The target was the DUF3572 domain-containing protein from Aureimonas ureilytica.

Target sequence: MRDRKTRSGKDAETIGIEALSFLASDQDLMQRFLDVTGIEADEVRTLVSHQSFFVGVLDFISAHEPTLMTFCGFAALQPDEVSNARRKLDAGW

Starting antibody Fv, numbered sequentially along its heavy (H:) and light (L:) chains: VH: EVQLVQSGAEVKKPGESLRISCKGSGYTFSRYAIEWVRQMPGKGLEWMGDIALSSSEITYSPSFQGHVTISADKSISTAYLQWSSLKASDTAMYYCARIDINLIIQLAYWGQGTLVTVSS VL: DIVMTQTPLSLPVTPGEPASISCKSSQSLLHSQLRLNSLTWYLQKPGQSPQLLIYWVSNRASGVPDRFSGSGSGTDFTLKISRVEAEDVGVYYCQNMDPDTITFGQGTKLEIK

In silico complex, binder last:
């Protein structure tokens, strides 16, 4: 089978939401995210309505290349789609 | 292990005050919200409100705003639900609950409930 | 506020038969910044506190048998039990996630007939 590294076409909000879903699928990873960011568990419900929260999620995933590549597999993304989504969410575009 | 232990059943008369409690153990109490849920006899679950212990921010369901007071004492890992003047319609089972951090905003841990009976 | 409407409110089932419970929200549970459906299912067995069954529409909580499944999107969600067992009796609740408000459906009482 030919390797098809096609772009997903997903918008930045979708990529952010899938990144959160990826964290939630792994108990240790979610806990590390909360620990590193200093976010308390009771804050997450409010924070999911803010694009800056999702910037933090994408930054956490991108900080460790094996984690980023695992996420890209999970979400069927190329790595540059993740960096583009992060940029758009950070800029408010 | 995460545990939420509630105060015992109460029998009260209309007009009396009451405070019931929910003590959390097995986790860092100040990092989680405590949710309060009412269940009237033979009825379904109703969310009453919560307290976010990290900030001490309190949110009430519109149906309960002004009817109950939610509070906590972090030094003893305890949340409270309080009435200044009970009504017969306050007769219900009251639960406290907490999210599981890995399930994000799903109430995975529940107290055993406190039955409050208000009758003449 | 979002209203969660469950049907049926009472569900008598013969053991070994399938069961299906519907939960409909008054507004889409897809948020413009959060497309994941936040729909959760709980079971309250007789005389017990509620227990988590299904989170994020379709994920089974730890210890929940695979005969339970959840599905749906937007405003329409379904909990299915492929073969009802006596231990499944109780009241089933759906619940939405919202930044400021938690809302439960009215409950569906599952009984063995």
């Amino acid at each position: 089978m030919r390797d098809r590294k096609t772009r997903s076409g997903k918008d930045a909000e979708t990529i952010g939401i899938e990144a959160l879903s990826f964290l939630a699928s792994d108990q240790d990873l979610m806990q590390r995210f909360l620990d590193v960011t200093g976010i308390e568990a009771d804050e997450v419900r409010t924070l999911v309505s803010h694009q800056s929260f999702f910037v933090g999620v994408l930054d956490f995933i991108s900080a460790h290349e094996p984690t980023l590549m695992t996420f890209c597999g999970f979400a069927a993304l190329q790595p540059d789609e993740v960096s583009n989504a992060r940029r758009k969410l950070d800029a408010g575009w | 292990e995460v545990q939420l232990v509630q105060s015992g059943a109460e029998v009260k008369k209309p007009g009396e005050s009451l405070r019931i409690s929910c003590k959390g153990s097995g986790y860092t109490f100040s990092r989680y919200a405590i949710e309060w849920v009412r269940q009237m006899p033979g009825k379904g679950l109703e969310w009453m409100g919560d307290i976010a212990l990290s900030s001490s921010e309190i949110t009430y369901s519109p149906s309960f705003q002004g009817h109950v007071t939610i509070s906590a004492d972090k030094s003893i890992s305890t949340a409270y639900l309080q009435w200044s003047s009970l009504k017969a319609s306050d007769t219900a089972m009251y639960y406290c609950a907490r999210i599981d951090i890995n399930l994000i905003i799903q109430l995975a841990y529940w107290g055993q409930g406190t039955l409050v009976t208000v009758s003449s | 506020d979002i209203v969660m409407t469950q049907t049926p409110l009472s569900l008598p089932v013969t053991p070994g038969e399938p069961a299906s419970i519907s939960c409909k929200s008054s507004q889409s549970l897809l948020h413009s910044q959060l497309r994941l459906n936040s729909l959760t299912w709980y079971l309250q067995k007789p005389g017990q506190s509620p227990q988590l069954l299904i989170y994020w529409v379709s994920n089974r909580a730890s210890g929940v048998p695979d005969r339970f499944s959840g599905s749906g999107s937007g405003t329409d969600f379904t909990l299915k039990i492929s073969r009802v067992e006596a231990e499944d009796v109780g009241v089933y609740y759906c619940q939405n996630m919202d930044p400021d408000t938690i809302t439960f459906g009215q409950g569906t009482k599952l009984e063995i007939k």

All structures and binding outcomes described here are computational predictions, and none comes from an assay.

## Design 1

In our computational screen, H:Ile105 to Glu in CDR-H3 together with L:Asp100 to Glu in CDR-L3 was predicted to weaken binding relative to the starting template. One mutation charged a hydrophobic position and the other lengthened an acidic side chain. Neither antibody could be placed reliably on the target, so contacts offered no explanation.

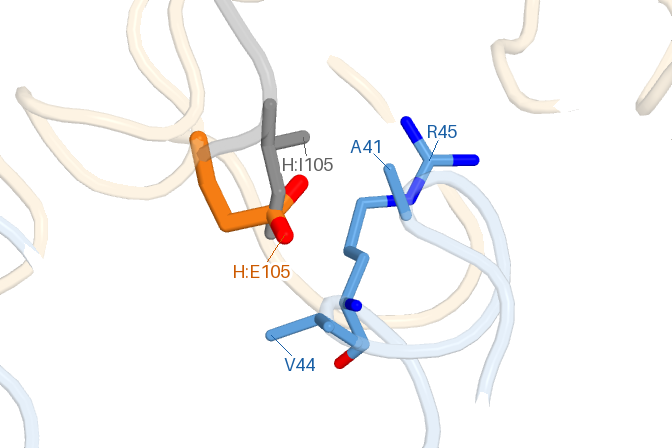
H:Ile105 to Glu beside target Ala41, Val44 and Arg45, with the old side chain gray, the new one orange and target residues blue. Each close-up shows one of several predicted models, with close polar atoms joined by dashes; a bond that most other predictions lack is treated as absent in the text.

## Design 2

The L:Pro99 to Leu variant was predicted to associate less readily than the template. Removing proline may have loosened CDR-L3, but the binding mode was uncertain before and after.

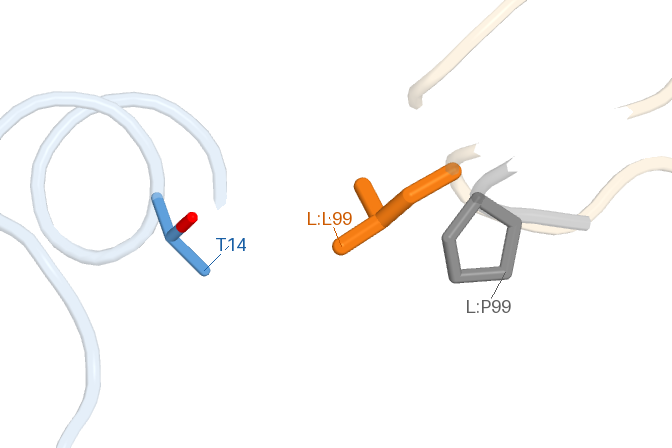
L:Pro99 to Leu near target Thr14, with the old binder superposed on the new pose.

## Design 3

Under L:Asp98 to Asn and L:Pro99 to Leu, predicted binding was impaired. Neutralizing the neighboring CDR-L3 acid did not rescue the leucine variant, and no dependable pose emerged.

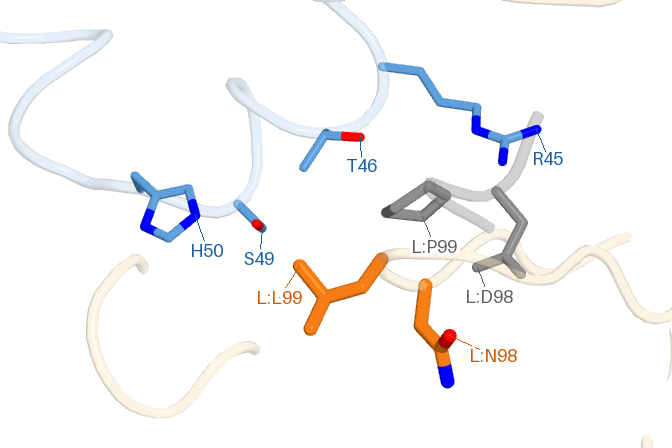
L:Asp98 to Asn and L:Pro99 to Leu with target Arg45, Thr46, Ser49 and His50.

## Design 4

Given H:Ile101 to Tyr, the antibody was expected to bind worse. A larger, partly polar ring replaced a branched aliphatic side chain in CDR-H3, but neither model was certain enough to show why this hurt.

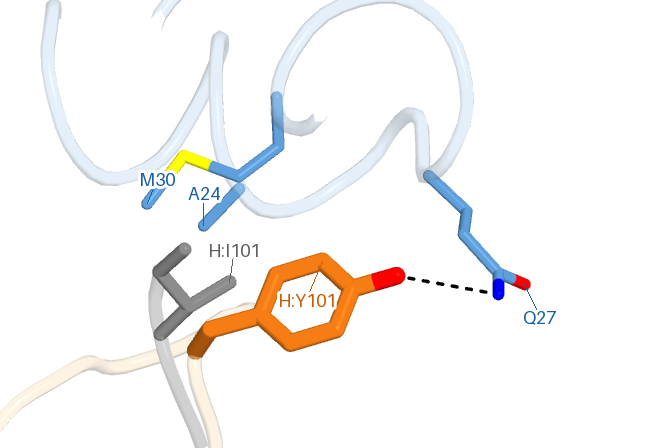
H:Ile101 to Tyr near target Ala24, Gln27 and Met30, with the old binder superposed on the new pose.

## Design 5

Carrying H:Ile105 to Phe, the antibody was improved in predicted binding and became the template. A well-defined pose appeared, with the ring against target Leu20, Val44 and Val48. Covering these hydrophobic helix residues plausibly helped anchor CDR-H3 in this background.

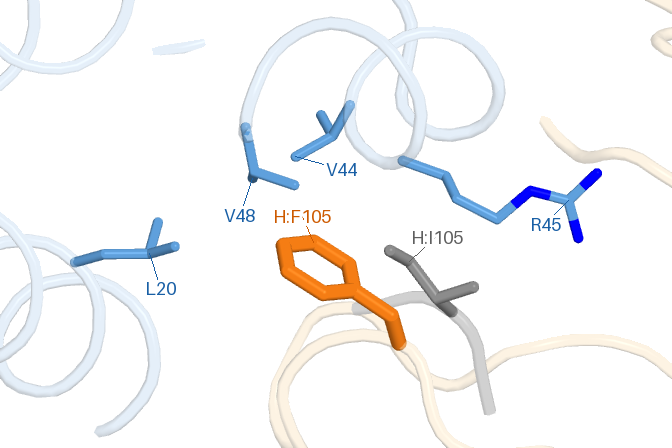
H:Ile105 to Phe with target Leu20, Val44, Arg45 and Val48.

## Design 6

H:Tyr32 to Phe in CDR-H1 combined with H:Ser54 to Pro in CDR-H2 was predicted to weaken binding greatly. The tyrosine had rested on target Ala41, while the serine had contacted target Glu40 and made backbone and side-chain hydrogen bonds to target Asp42. The variant had no reliable pose. Proline lacks both a hydroxyl and an amide hydrogen, although its effect was not isolated.

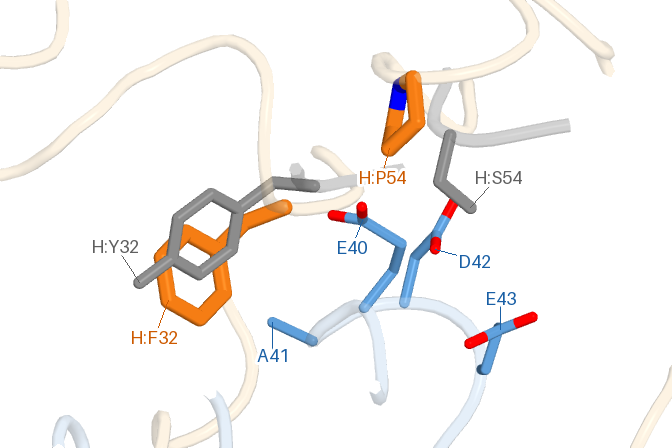
H:Tyr32 to Phe and H:Ser54 to Pro with target Glu40, Ala41, Asp42 and Glu43.

## Design 7

The H:Tyr32 to Thr variant was predicted to associate far less readily than the template. Its placement became uncertain, perhaps because the short, branched threonine could not cover target Ala41 as tyrosine had.

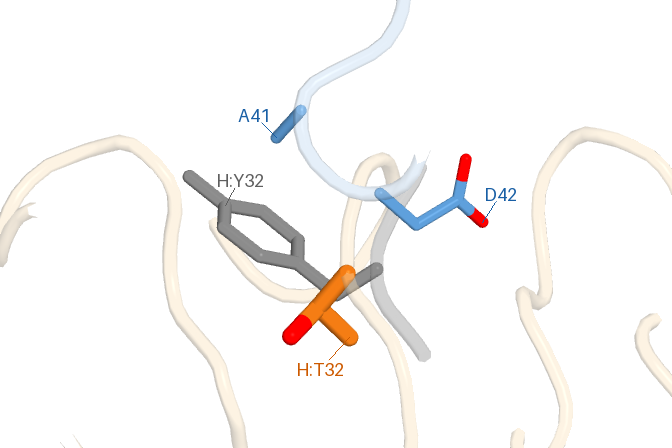
H:Tyr32 to Thr, superposed on the earlier pose, near target Ala41 and Asp42.

## Design 8

Under H:Tyr32 to Glu, computed binding was impaired. Packing against target Ala41 gave way to an ill-defined pose. A carboxylate probably suited neither that methyl group nor the nearby target Asp42.

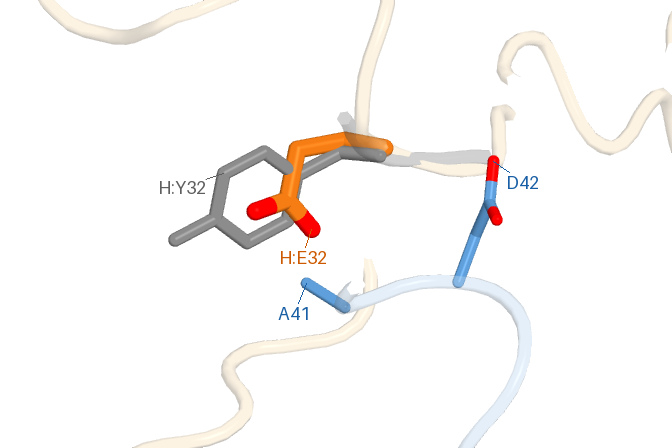
H:Tyr32 to Glu with target Ala41 and Asp42.

## Design 9

Given H:Phe105 to Trp, the antibody was expected to bind far better, and it became the template. The indole retained target Val44 and Val48 and exchanged target Leu20 for Arg45. Elsewhere, H:Arg31 gained hydrogen bonds to the backbone of target Leu34 and Ile39, and H:Ile101 reached target Ala41. The benefit may therefore have reflected how the heavy-chain loops settled, beyond ring size alone.

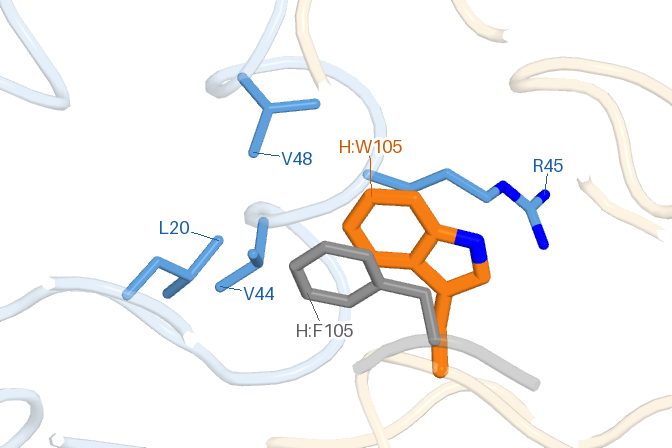
H:Phe105 to Trp with target Leu20, Val44, Arg45 and Val48.

## Design 10

Carrying L:Gln33 to Gly in CDR-L1, the antibody was severely impaired in predicted binding. The glutamine had lain against target Val48 and Ser49, whereas the variant could not be placed with confidence. Glycine removed that side chain and may also have made the loop too flexible.

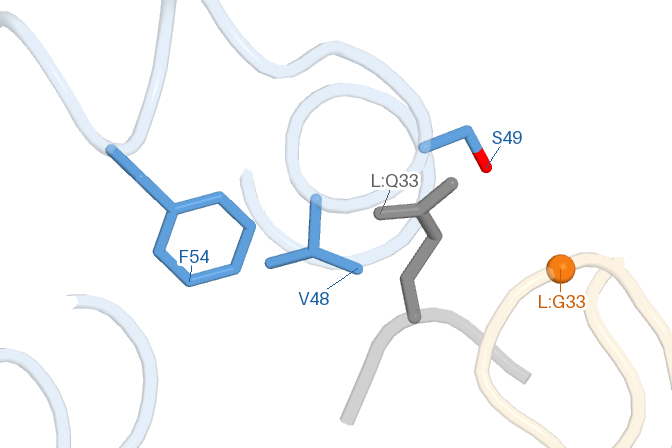
L:Gln33 to Gly, superposed on the earlier pose, near target Val48, Ser49 and Phe54.

## Design 11

In our screen, L:Leu30 to Tyr with L:Leu36 to Lys was predicted to strengthen binding, and both entered the template. Neither CDR-L1 leucine had touched the target consistently, nor did the tyrosine. The lysine only grazed target Ser21, and L:Arg35 lost its salt bridge to target Glu13. These contacts did not explain the gain, and neither mutation could be credited alone.

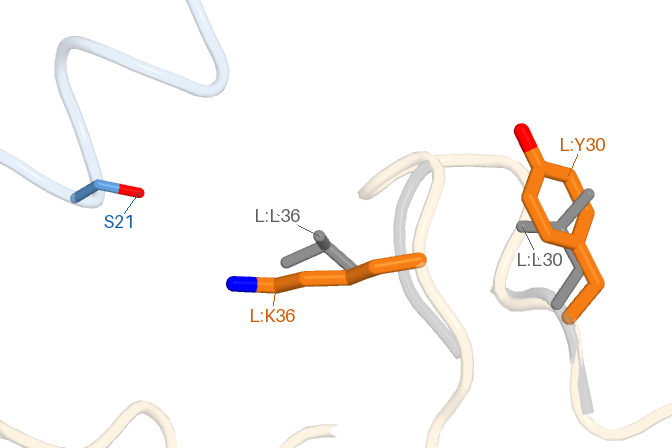
L:Leu30 to Tyr and L:Leu36 to Lys with target Ser21.

## Design 12

The H:Ile101 to Asp variant was predicted to associate much less readily than the template. Isoleucine had nestled against target Met30, Ala41 and Val44, and with aspartate no reliable pose remained. Burying a charge on this nonpolar patch was probably costly.

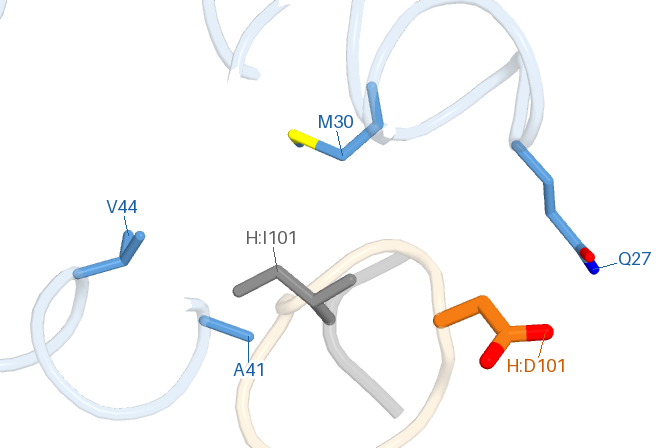
H:Ile101 to Asp with target Gln27, Met30, Ala41 and Val44.

## Design 13

Under H:Ser30 to Arg in CDR-H1, predicted binding was roughly preserved, and the template stayed unchanged. Serine had made no persistent contact, and arginine merely brushed target Asp42, while H:Ile104 lost contact with target Leu20. The added charge seemed too peripheral to help.

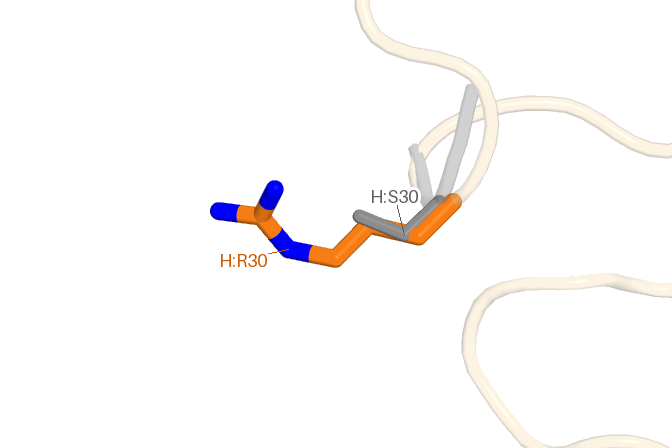
H:Ser30 to Arg, with no target residue close enough to be drawn.

## Design 14

Given H:Leu53 to His in CDR-H2 and L:Met97 to Gln in CDR-L3, the antibody was expected to bind worse. Histidine kept the backbone hydrogen bond to target Asp42, but the more polar glutamine scarcely reached target Arg45, against which methionine had packed. H:Arg31 also lost its hydrogen bonds to the backbone of target Leu34 and Ile39. Either mutation could have been responsible.

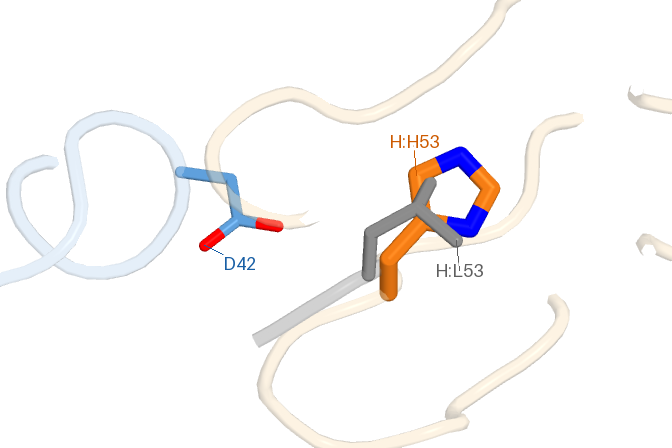
H:Leu53 to His with target Asp42.

## Design 15

Carrying H:Ile101 to Ala, the antibody was greatly impaired in modelled binding. The pose became uncertain, presumably because a methyl group could not span target Met30, Ala41 and Val44. Together with the tyrosine and aspartate results, this suggested a need for both hydrophobicity and a close fit.

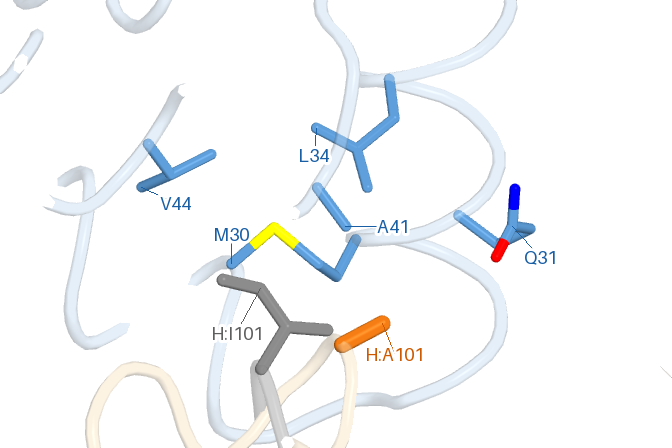
H:Ile101 to Ala with target Met30, Gln31, Leu34, Ala41 and Val44.

## Design 16

On its own, H:Tyr32 to Phe was predicted to weaken binding. The ring still met target Ala41, but H:Ile101 no longer did. The tyrosine hydroxyl may have helped position the adjacent loops, although it had no identified hydrogen bond to the target.

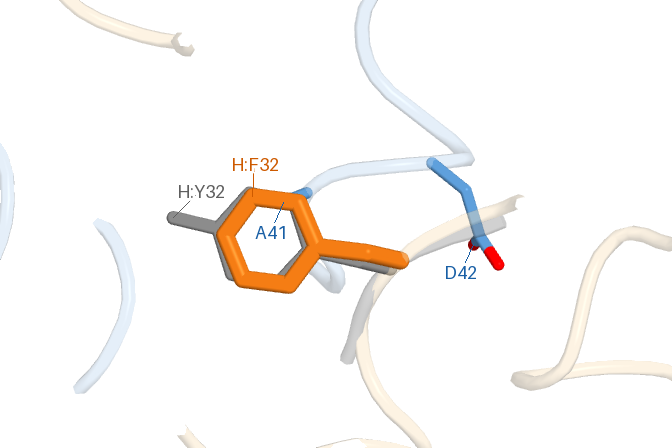
H:Tyr32 to Phe with target Ala41 and Asp42.

## Design 17

The H:Trp105 to Ile variant was predicted to associate more readily than the template, which it replaced. Isoleucine gave up target Val44 and Val48 but stayed against target Arg45, which gained a salt bridge with H:Glu35. H:Ala52 met target Asp42, and L:His31 replaced L:Gln33 on target Val48. The smaller side chain may have let its neighbors approach. Because this restored the starting residue, the preference here apparently depended on the CDR-L1 mutations acquired in between.

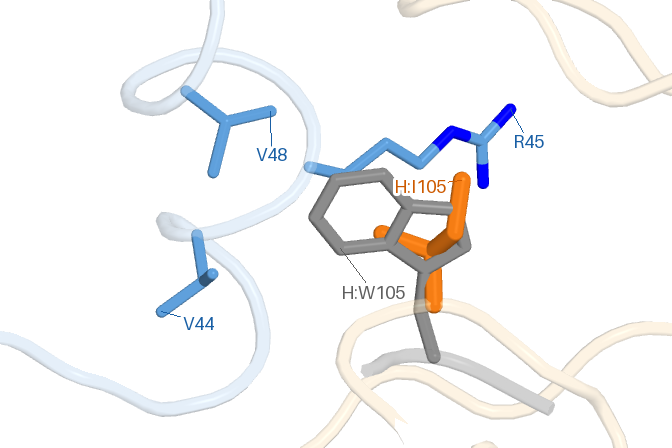
H:Trp105 to Ile with target Val44, Arg45 and Val48.

## Design 18

Under L:His31 to Pro, predicted binding was severely impaired. Histidine had contacted target Val48 and Ser49 and hydrogen-bonded to the latter, whereas the variant lacked a dependable pose. Proline has no polar side-chain group to make that bond and may have distorted CDR-L1.

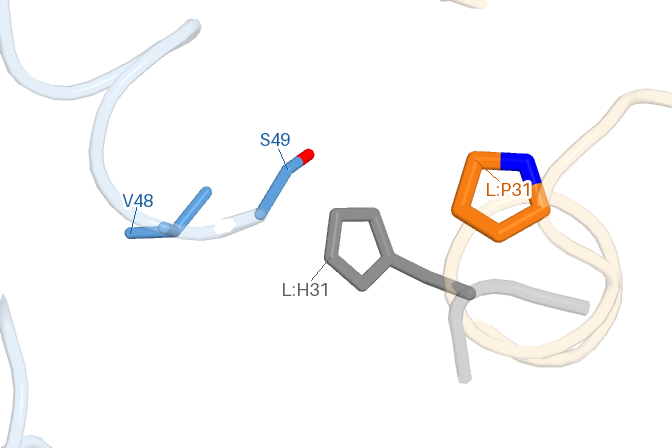
L:His31 to Pro, superposed on the earlier pose, near target Val48 and Ser49.

## Final design and target preferences

The best overall was design 17: VH: EVQLVQSGAEVKKPGESLRISCKGSGYTFSRYAIEWVRQMPGKGLEWMGDIALSSSEITYSPSFQGHVTISADKSISTAYLQWSSLKASDTAMYYCARIDINLIIQLAYWGQGTLVTVSS VL: DIVMTQTPLSLPVTPGEPASISCKSSQSLYHSQLRKNSLTWYLQKPGQSPQLLIYWVSNRASGVPDRFSGSGSGTDFTLKISRVEAEDVGVYYCQNMDPDTITFGQGTKLEIK

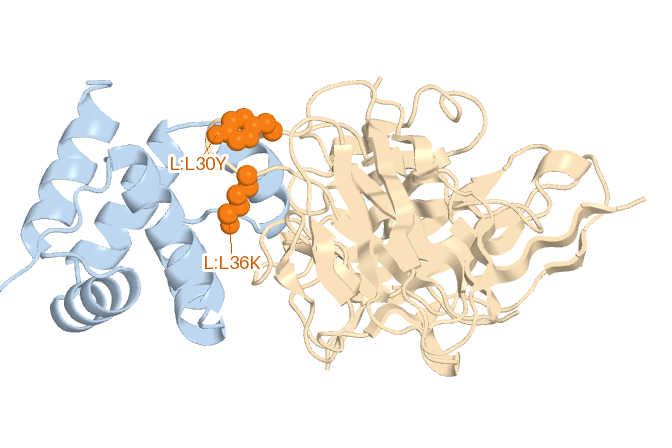
The whole final complex, with the target pale blue, the antibody pale orange and side chains that differ from the start as orange spheres.

This antibody had a confidently modelled interface and was predicted to bind far better than the starting one. It differed only by L:Leu30 to Tyr and L:Leu36 to Lys, a pair that hardly touched the target and probably acted indirectly.

The predictions favored complementary charges and hydrogen bonds. Target Arg45 paired with the acids H:Glu35 and H:Asp50 and bonded to the backbone of L:Asp98 and L:Pro99. H:Arg31 formed salt bridges with target Asp35 and Glu40, as did L:Arg35 with target Asp11 and, once again, Glu13. Target Asp42 was held by H:Ser54 and the backbone of H:Leu53.

They also favored fitted side chains on the nonpolar surfaces. These were isoleucine at H:101 against target Met30, Ala41 and Val44, tyrosine at H:32 against target Ala41, and aliphatic residues at H:104 (target Leu20 and Ala24) and L:34 (target Val48 and Phe54). The polar L:His31 and L:Gln33 suited the surface around target Ser49. At H:105, aromatics were preferred with the original CDR-L1, but isoleucine surpassed tryptophan alongside L:Tyr30 and L:Lys36.

The predictions disfavored small, acidic or aromatic replacements at H:101, every tested substitute for H:Tyr32, proline at L:31, glycine at L:33 and leucine at L:99.